# Reshaping a nanobody against Immunity protein 53

The target is Immunity protein 53 from Nocardioidaceae, possibly just one domain of it. The site is a face of beta strands with an adjoining loop.

Target sequence: MLNYLDLLMEWTQDWNGVGRPGPSARAQLGDANVEKPSAWLVLEGEDAAGQLTVWDSGECELEAYRVADGAVVMLEHRDLSTAEDLWSACQALVVACGGTTG

Starting nanobody: QVQLQESGGGLVQAGGSLRLSCAVSGSISGVRVFGWYRQAPGKQREFVASILPFGLLIYRDSVKGRFTISRDNAKNTVYLQMNSLKPEDTAVYYCNAKSANAENRNALDDYWGQGTQVTVSS

The predicted pose of the binder on its target:
Amino acid sequence: MLNYLDLLMEWTQDWNGVGRPGPSARAQLGDANVEKPSAWLVLEGEDAAGQLTVWDSGECELEAYRVADGAVVMLEHRDLSTAEDLWSACQALVVACGGTTG
Amino acid sequence: QVQLQESGGGLVQAGGSLRLSCAVSGSISGVRVFGWYRQAPGKQREFVASILPFGLLIYRDSVKGRFTISRDNAKNTVYLQMNSLKPEDTAVYYCNAKSANAENRNALDDYWGQGTQVTVSS
Repeated sequence: MLNYLDLLMEWTQDWNGVGRPGPSARAQLGDANVEKPSAWLVLEGEDAAGQLTVWDSGECELEAYRVADGAVVMLEHRDLSTAEDLWSACQALVVACGGTTG
Repeated sequence: QVQLQESGGGLVQAGGSLRLSCAVSGSISGVRVFGWYRQAPGKQREFVASILPFGLLIYRDSVKGRFTISRDNAKNTVYLQMNSLKPEDTAVYYCNAKSANAENRNALDDYWGQGTQVTVSS
């Protein structure tokens, strides 16, 4: 059984351990004493900022906004089935916040 | 259906301060983003400040350090505190809300107030 919350925290730690230009990242676990625990990742880039929320069910929401005017850059809902699905969602948020996947 | 009403505009001397208020009513629970925009005569409407849903406050560079956006959830009111005002801040200020679209989860609808005039004299 995949633990999407732990995987998100691990992705964020790995992202912050790489010395490169790109959006800054912070992640947080939500309240563990609820029926549907979640975690979220916030990316802040020079031109856009966004959030990925994942629930332990595999439901995932992505949203990103342009810093210059708050316009929506991304608003997506995904249902994750694999760790690779989560990595793909994180990479999409990086790109939306002005980062590169390379 | 979100209704927005601005207040607090007026005439002020350069270097002075104003606080704008935006009373928010209607279907408030779906609102993802609150913002302030402004439009000077003969110019395009421009972004001033926003509150993003994850608590990040964003500002136009020219107002950073002088303007502060905030929200009082108990009063359903969004504020723009404007300090160290300059003549170039003269504009009609508009409150904006971006709210979730019930029929398309990948869309937000924009709602606008009627605007409040801010005039900064030298």

Structures and outcomes here are computed, with each change judged by how a prediction model rates the interface, and nothing is measured. Numbering runs sequentially along each chain, without an antibody scheme. All replacements are in the binder, made on the running best.

Initially, the binder's CDR2 loop lies across target Val42, Tyr65 and Val67, its CDR3 reaches target Val72, Leu75 and His77, and its framework meets the target loop around Asp69.

## Round 1: F54Y, N106S

Q: In CDR2, Phe54 rests on target Val42, Ala49, Gly50, Gln51 and Tyr65. In CDR3, Asn106 grazes target residues 75 to 77. What do tyrosine and serine do here?

A: Predicted binding is greatly reduced, and no reliable pose emerges. The added hydroxyl may fit poorly in this largely nonpolar spot, though either replacement could be responsible.

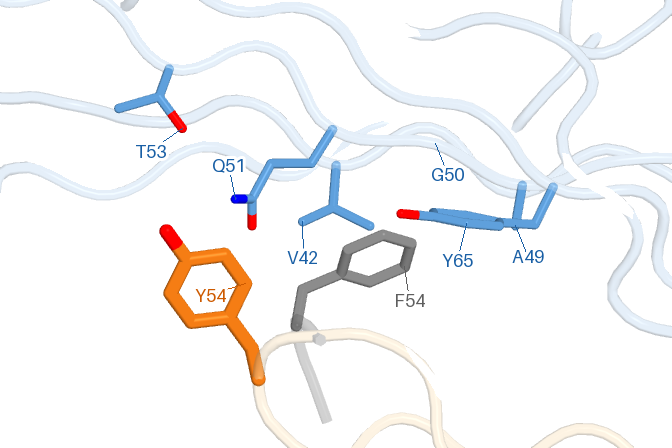
F54Y overlaid on the earlier pose near target Val42, Gln51 and Tyr65, with the old side chain gray, the new one orange and target residues blue. The close-ups each come from a single predicted structure, whose polar contacts are dashed; the text follows the consensus of the predictions, so the two can differ.

## Round 2: P53R, A100L, L108F

Q: Pro53 in CDR2 touches target Tyr65. In CDR3, Ala100 has no consistent partner and Leu108 meets target Val72 and Leu75. How do three larger side chains fare?

A: A large predicted gain makes this the running best. Arg53 forms a salt bridge with target Glu61, Leu100 reaches target Leu75 and His77, and Phe108 adds target Tyr65 to that position's contacts. The pose shifts, and binder Arg32 loses its bridge to target Glu63. Fuller hydrophobic coverage and the new charge pair plausibly share the credit.

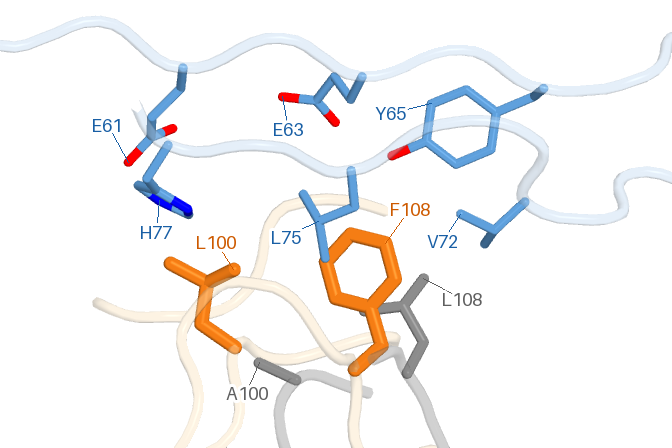
L108F and A100L beside target Tyr65, Val72, Leu75 and His77.

## Round 3: R53G, L57V, F108R

Q: Arg53 pairs with target Glu61, Leu57 in CDR2 skims target Glu44, and Phe108 covers target Tyr65, Val72 and Leu75. What follows from glycine, valine and arginine?

A: The trio is expected to hurt badly, and the model cannot place the binder with confidence. Losing a salt bridge while pushing a charge into a hydrophobic patch is a likely cause.

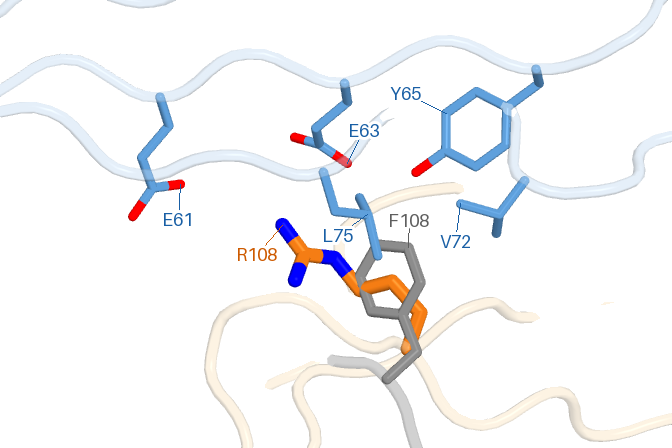
F108R near target Tyr65, Val72 and Leu75.

## Round 4: L56I, I58L

Q: In CDR2, Leu56 contacts target Val42, Glu44, Ala49 and Gly50, while Ile58 contacts target Tyr65 and Val67. Does exchanging these isomers matter?

A: The exchange is expected to enhance affinity and is carried forward. Ile56 sits on target Val42 and Ala49, Leu58 keeps target Val67, and binder Phe54 gains a backbone hydrogen bond to target Arg26. The replaced residues touch less than before, so different branching may simply seat the loop better.

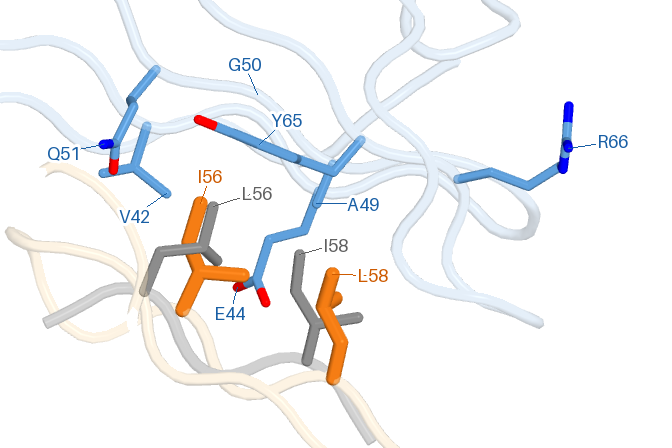
L56I and I58L with target Val42, Glu44, Ala49 and Tyr65.

## Round 5: L58I, K98Y, F108Y

Q: Leu58 leans on target Val67, Lys98 in CDR3 on target Val72, and Phe108 on target Tyr65, Val72 and Leu75. What about isoleucine and two tyrosines?

A: The predicted effect is strongly negative, with no dependable pose. Earlier designs accommodate Ile58, so suspicion falls on the tyrosines, which may crowd the area around target Val72.

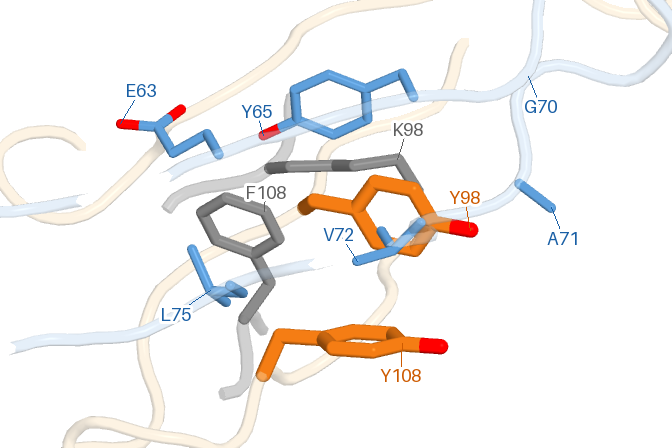
F108Y and K98Y around target Tyr65, Val72 and Leu75.

## Round 6: R32G, R105Y, N106Y

Q: Arg32 in CDR1 now pairs with target Glu61 and touches target Glu63. In CDR3, Arg105 pairs with target Glu59, and both it and Asn106 hydrogen-bond to target His77. Can glycine and two tyrosines stand in?

A: The predicted loss is large, and the binder finds no convincing position. Removing two positive charges from an acidic surface probably contributes.

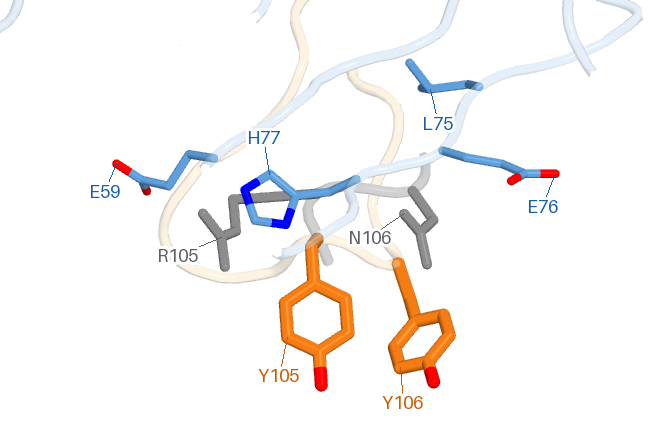
R105Y and N106Y overlaid on the earlier pose, near target Glu59 and His77.

## Round 7: L58F, L100R, F108Y

Q: Leu58 meets target Val67, Leu100 meets target Leu75, and Phe108 spans target Tyr65, Val72 and Leu75. How do phenylalanine, arginine and tyrosine compare?

A: They are expected to reduce affinity sharply, leaving the pose uncertain. Each adds bulk or polarity against nonpolar target side chains, so any could be at fault.

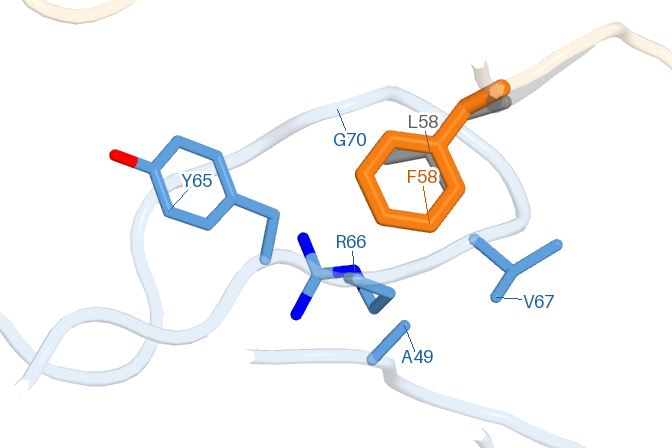
L58F near target Tyr65, Arg66 and Val67.

## Round 8: R32A, N106D, A107R

Q: Arg32 engages target Glu61 and Glu63, Asn106 bonds to the backbone of target His77, and neighboring Ala107 brushes target Leu75. What happens when the charges are rearranged?

A: Predicted binding is much reduced. All three new residues make only glancing contact. The lost salt bridge and hydrogen bond may both matter, and Asp106 brings negative charge toward an already acidic face.

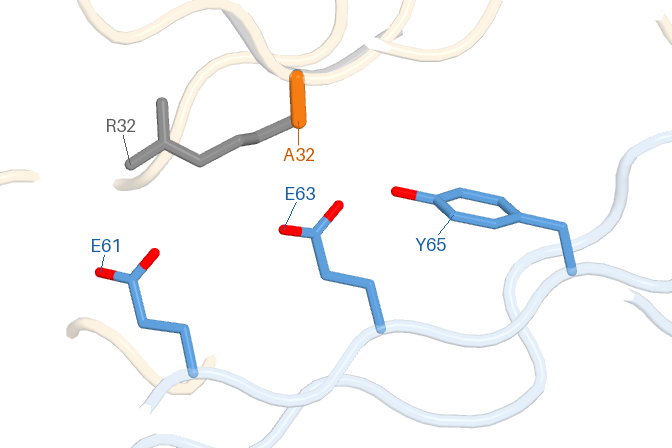
R32A with target Glu61, Glu63 and Tyr65.

## Round 9: I28T, F54Y, A107I

Q: Ile28 in CDR1 has no regular partner, and Ala107 hardly reaches target Leu75. Phe54 now lies against target Trp40 and Gln51, its backbone bonded to target Arg26. What do threonine, tyrosine and isoleucine bring?

A: Predicted binding is improved, giving a new running best. Tyr54 keeps the ring contacts and hydrogen-bonds to target Thr53, with a backbone bond to target Gln51. Thr28 and Ile107 add no firm contacts, which points toward the tyrosine without isolating it. Since round 1, the shifted pose may have given its hydroxyl a partner.

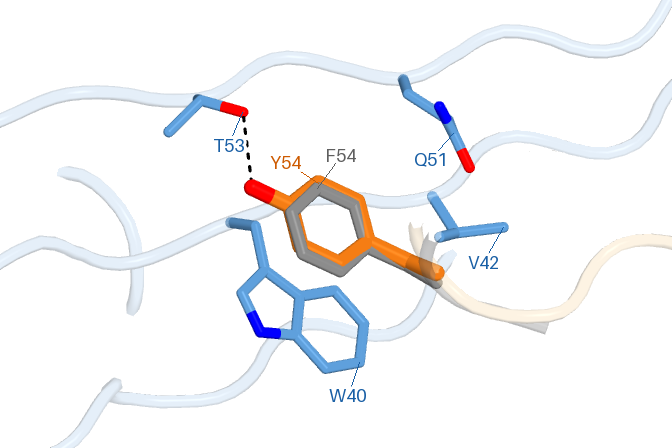
F54Y among target Trp40, Val42, Gln51 and Thr53.

## Round 10: R32S, Y59W

Q: Arg32 engages target Glu61 and Glu63, and Tyr59 in CDR2 lightly touches target Val67. What do serine and tryptophan change?

A: Predicted binding is essentially unchanged, and the running best stays. Ser32 hydrogen-bonds to target Glu63 and makes a backbone bond with target Gln51, while Trp59 remains peripheral. These bonds may compensate for the missing salt bridge.

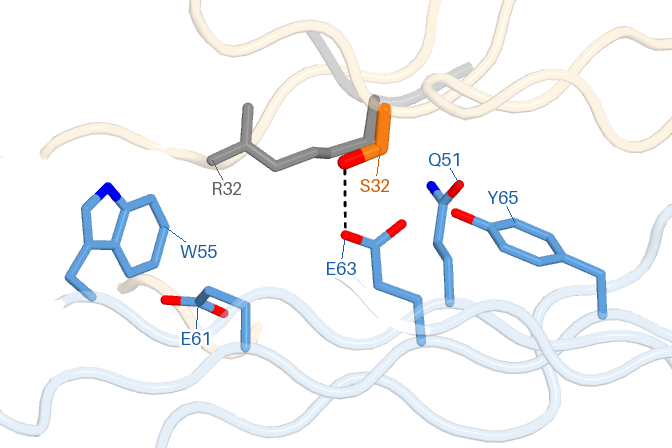
R32S near target Gln51, Glu61 and Glu63.

## Round 11: R32S, R53M, L58T

Q: Arg32 pairs with target Glu61, Arg53 now makes a backbone hydrogen bond with target Gln51, and Leu58 rests on target Val67. How do serine, methionine and threonine fare?

A: A large predicted loss follows, without a trustworthy pose. Ser32 is tolerated in round 10, so likelier causes are losing both arginines together or putting a small polar residue against target Val67.

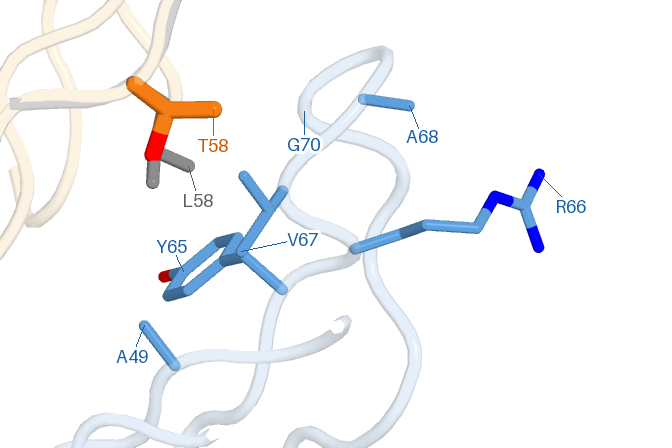
L58T overlaid on the earlier pose, near target Tyr65, Val67 and Ala68.

## Round 12: Y54F, F108L

Q: Tyr54 contacts target Trp40, Gln51 and Thr53, and Phe108 covers target Tyr65, Val72 and Leu75. What if both return to their starting residues?

A: The reversal is expected to hurt. Phe54 cannot hydrogen-bond to target Thr53. Leu108 keeps the same partners, but binder Arg105 and Asn106 lose their bonds to target Glu59 and the target His77 backbone. The larger ring may help position CDR3, although the two effects cannot be separated.

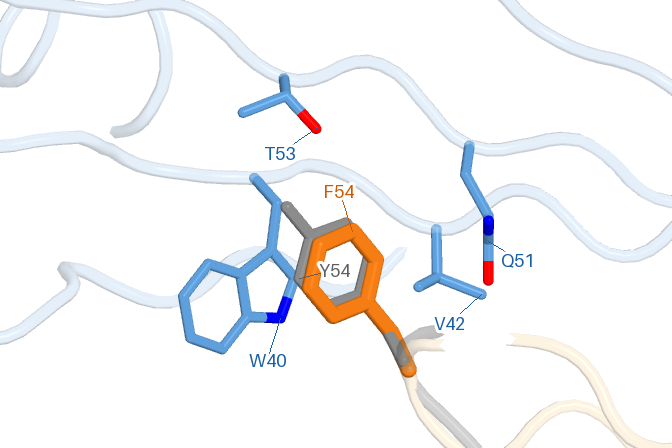
Y54F beside target Trp40, Gln51 and Thr53.

## Round 13: G55K, Y59V, I107P

Q: Gly55 in CDR2, Tyr59 and Ile107 only graze target Gln51, Val67 and Leu75, respectively. What comes of lysine, valine and proline?

A: The predicted effect is strongly negative. Lys55 makes a backbone bond with target Arg26, Val59 stays marginal and Pro107 loses steady contact. Binder Leu52 and Tyr54 also lose contacts with target Gln51. Removing a glycine and adding a proline may distort the loops.

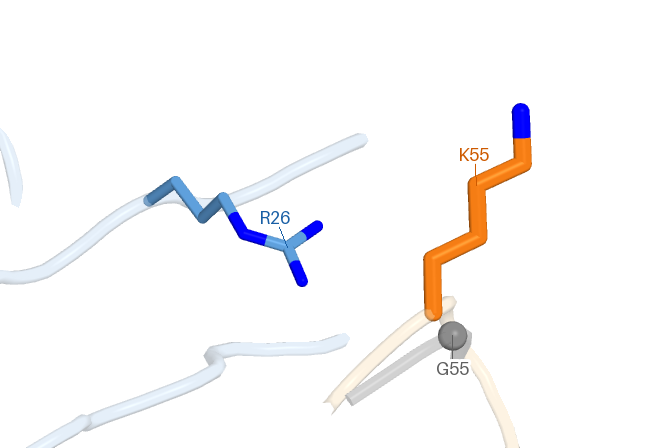
G55K next to target Arg26.

## Round 14: R53N, L100M, I107T

Q: Arg53 has its backbone bond with target Gln51, while Leu100 presses on target Leu75 and Ile107 skims it. Can asparagine, methionine and threonine do likewise?

A: Predicted binding is reduced, and the running best stands. Asn53 bonds to target Gln51, and Met100 and Thr107 keep their predecessors' contacts. Binder Arg32 switches its bridge from target Glu61 to Glu63, and binder Tyr54 loses its backbone bond. These small differences offer no clear explanation.

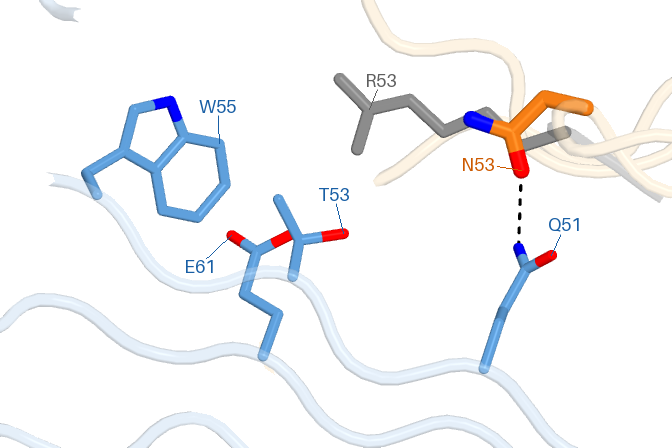
R53N near target Gln51, Thr53 and Glu61.

## Round 15: R53F, Y54E

Q: Arg53 bonds to target Gln51, and Tyr54 contacts target Trp40, Gln51 and Thr53. What if position 53 carries the ring and 54 an acid?

A: This pair is expected to reduce affinity. Phe53 spreads across target Val42, Gly50, Gln51, Glu63 and Tyr65, and Glu54 hydrogen-bonds to target Trp40 and, through the backbone, target Arg26. The extra contacts may not repay the lost bond to target Thr53 and the more negative charge.

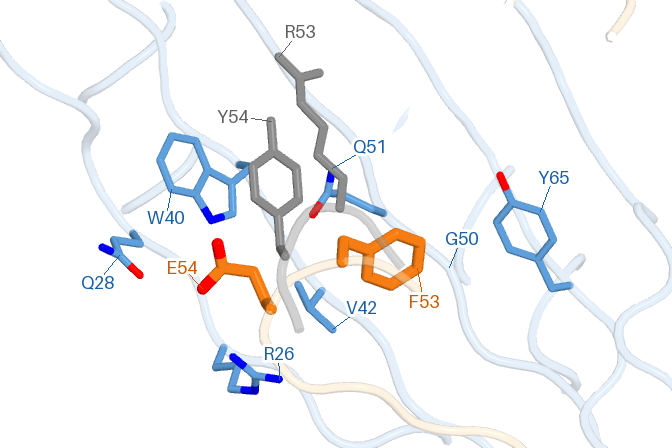
Y54E and R53F with target Arg26, Trp40, Val42, Gln51 and Tyr65.

## Round 16: Y54F, I56F

Q: Tyr54 lies on target Trp40 and Gln51 and bonds to target Thr53, while Ile56 sits on target Val42, Glu44 and Ala49. How do two phenylalanines fit?

A: The result is a large predicted loss. Phe54 packs without hydrogen bonds and Phe56 keeps the same partners, but binder Leu58 and Phe47 lose target Val67 and Ala68, respectively. Bulk at 56 may lever the binder away from that loop.

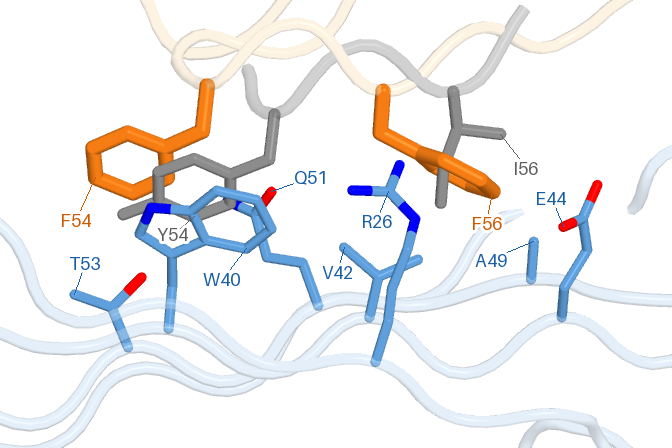
I56F and Y54F near target Trp40, Val42, Glu44, Ala49 and Thr53.

## Round 17: R32H, L58G, F108V

Q: Arg32 pairs with target Glu61, Leu58 touches target Val67, and Phe108 covers target Tyr65, Val72 and Leu75. What do three smaller residues do?

A: They are expected to hurt severely, and no credible pose remains. Shrinking two hydrophobic contacts at once probably leaves too little to hold the binder in place.

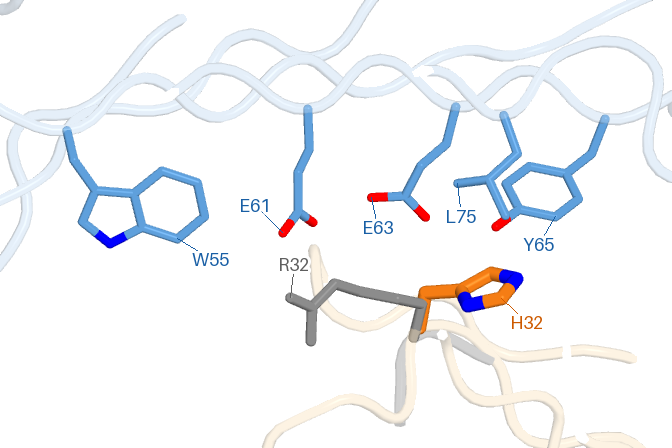
R32H overlaid on the earlier pose, near target Glu61, Glu63 and Tyr65.

## The overall best design

The round 9 design is the overall best, with a confidently modelled interface and a large predicted gain over the start. It carries I28T, P53R, F54Y, L56I, I58L, A100L, A107I and L108F.

Final sequence: QVQLQESGGGLVQAGGSLRLSCAVSGSTSGVRVFGWYRQAPGKQREFVASILRYGILLYRDSVKGRFTISRDNAKNTVYLQMNSLKPEDTAVYYCNAKSLNAENRNIFDDYWGQGTQVTVSS

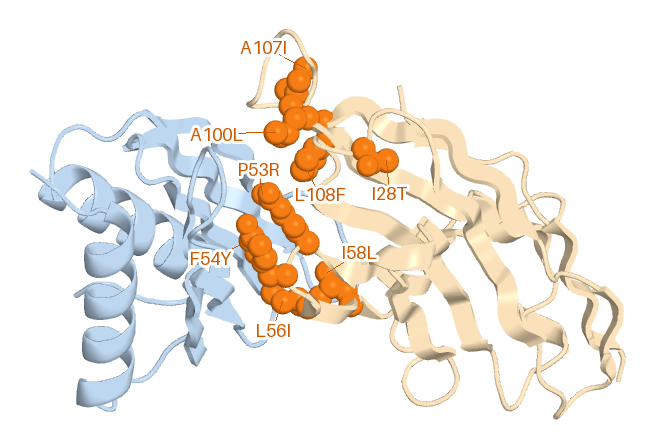
The whole final complex, with the target pale blue, the binder pale orange and side chains that differ from the start as orange spheres.

## What this target wants

Because replacements always come in groups, preferences at single positions are inferences. The predictions favor hydrophobic cover for target Tyr65, Val72 and Leu75, supplied by binder Phe108 and Leu100, with binder Val33 and Leu52 also on Tyr65. In CDR2 they favor medium aliphatic side chains, Ile56 on target Val42 and Ala49 and Leu58 on target Val67, plus Tyr54, whose ring meets target Trp40 and whose hydroxyl can reach target Thr53 in the shifted pose. Framework Phe47 covers target residues 68 to 70.

Positive charge appears to suit target Glu59 and Glu61, met by binder Arg105 and Arg32, although hydrogen-bonding serine at 32 is tolerated alongside Trp59. The predictions also favor keeping binder Arg53, and binder Asn106 on the target His77 backbone.

They argue against charge at binder positions 100 and 108, a hydroxyl or smaller side chain at 108, rings at 56 or 58, very small residues at 58, added acids, and backbone changes such as losing Gly55 or placing proline at 107.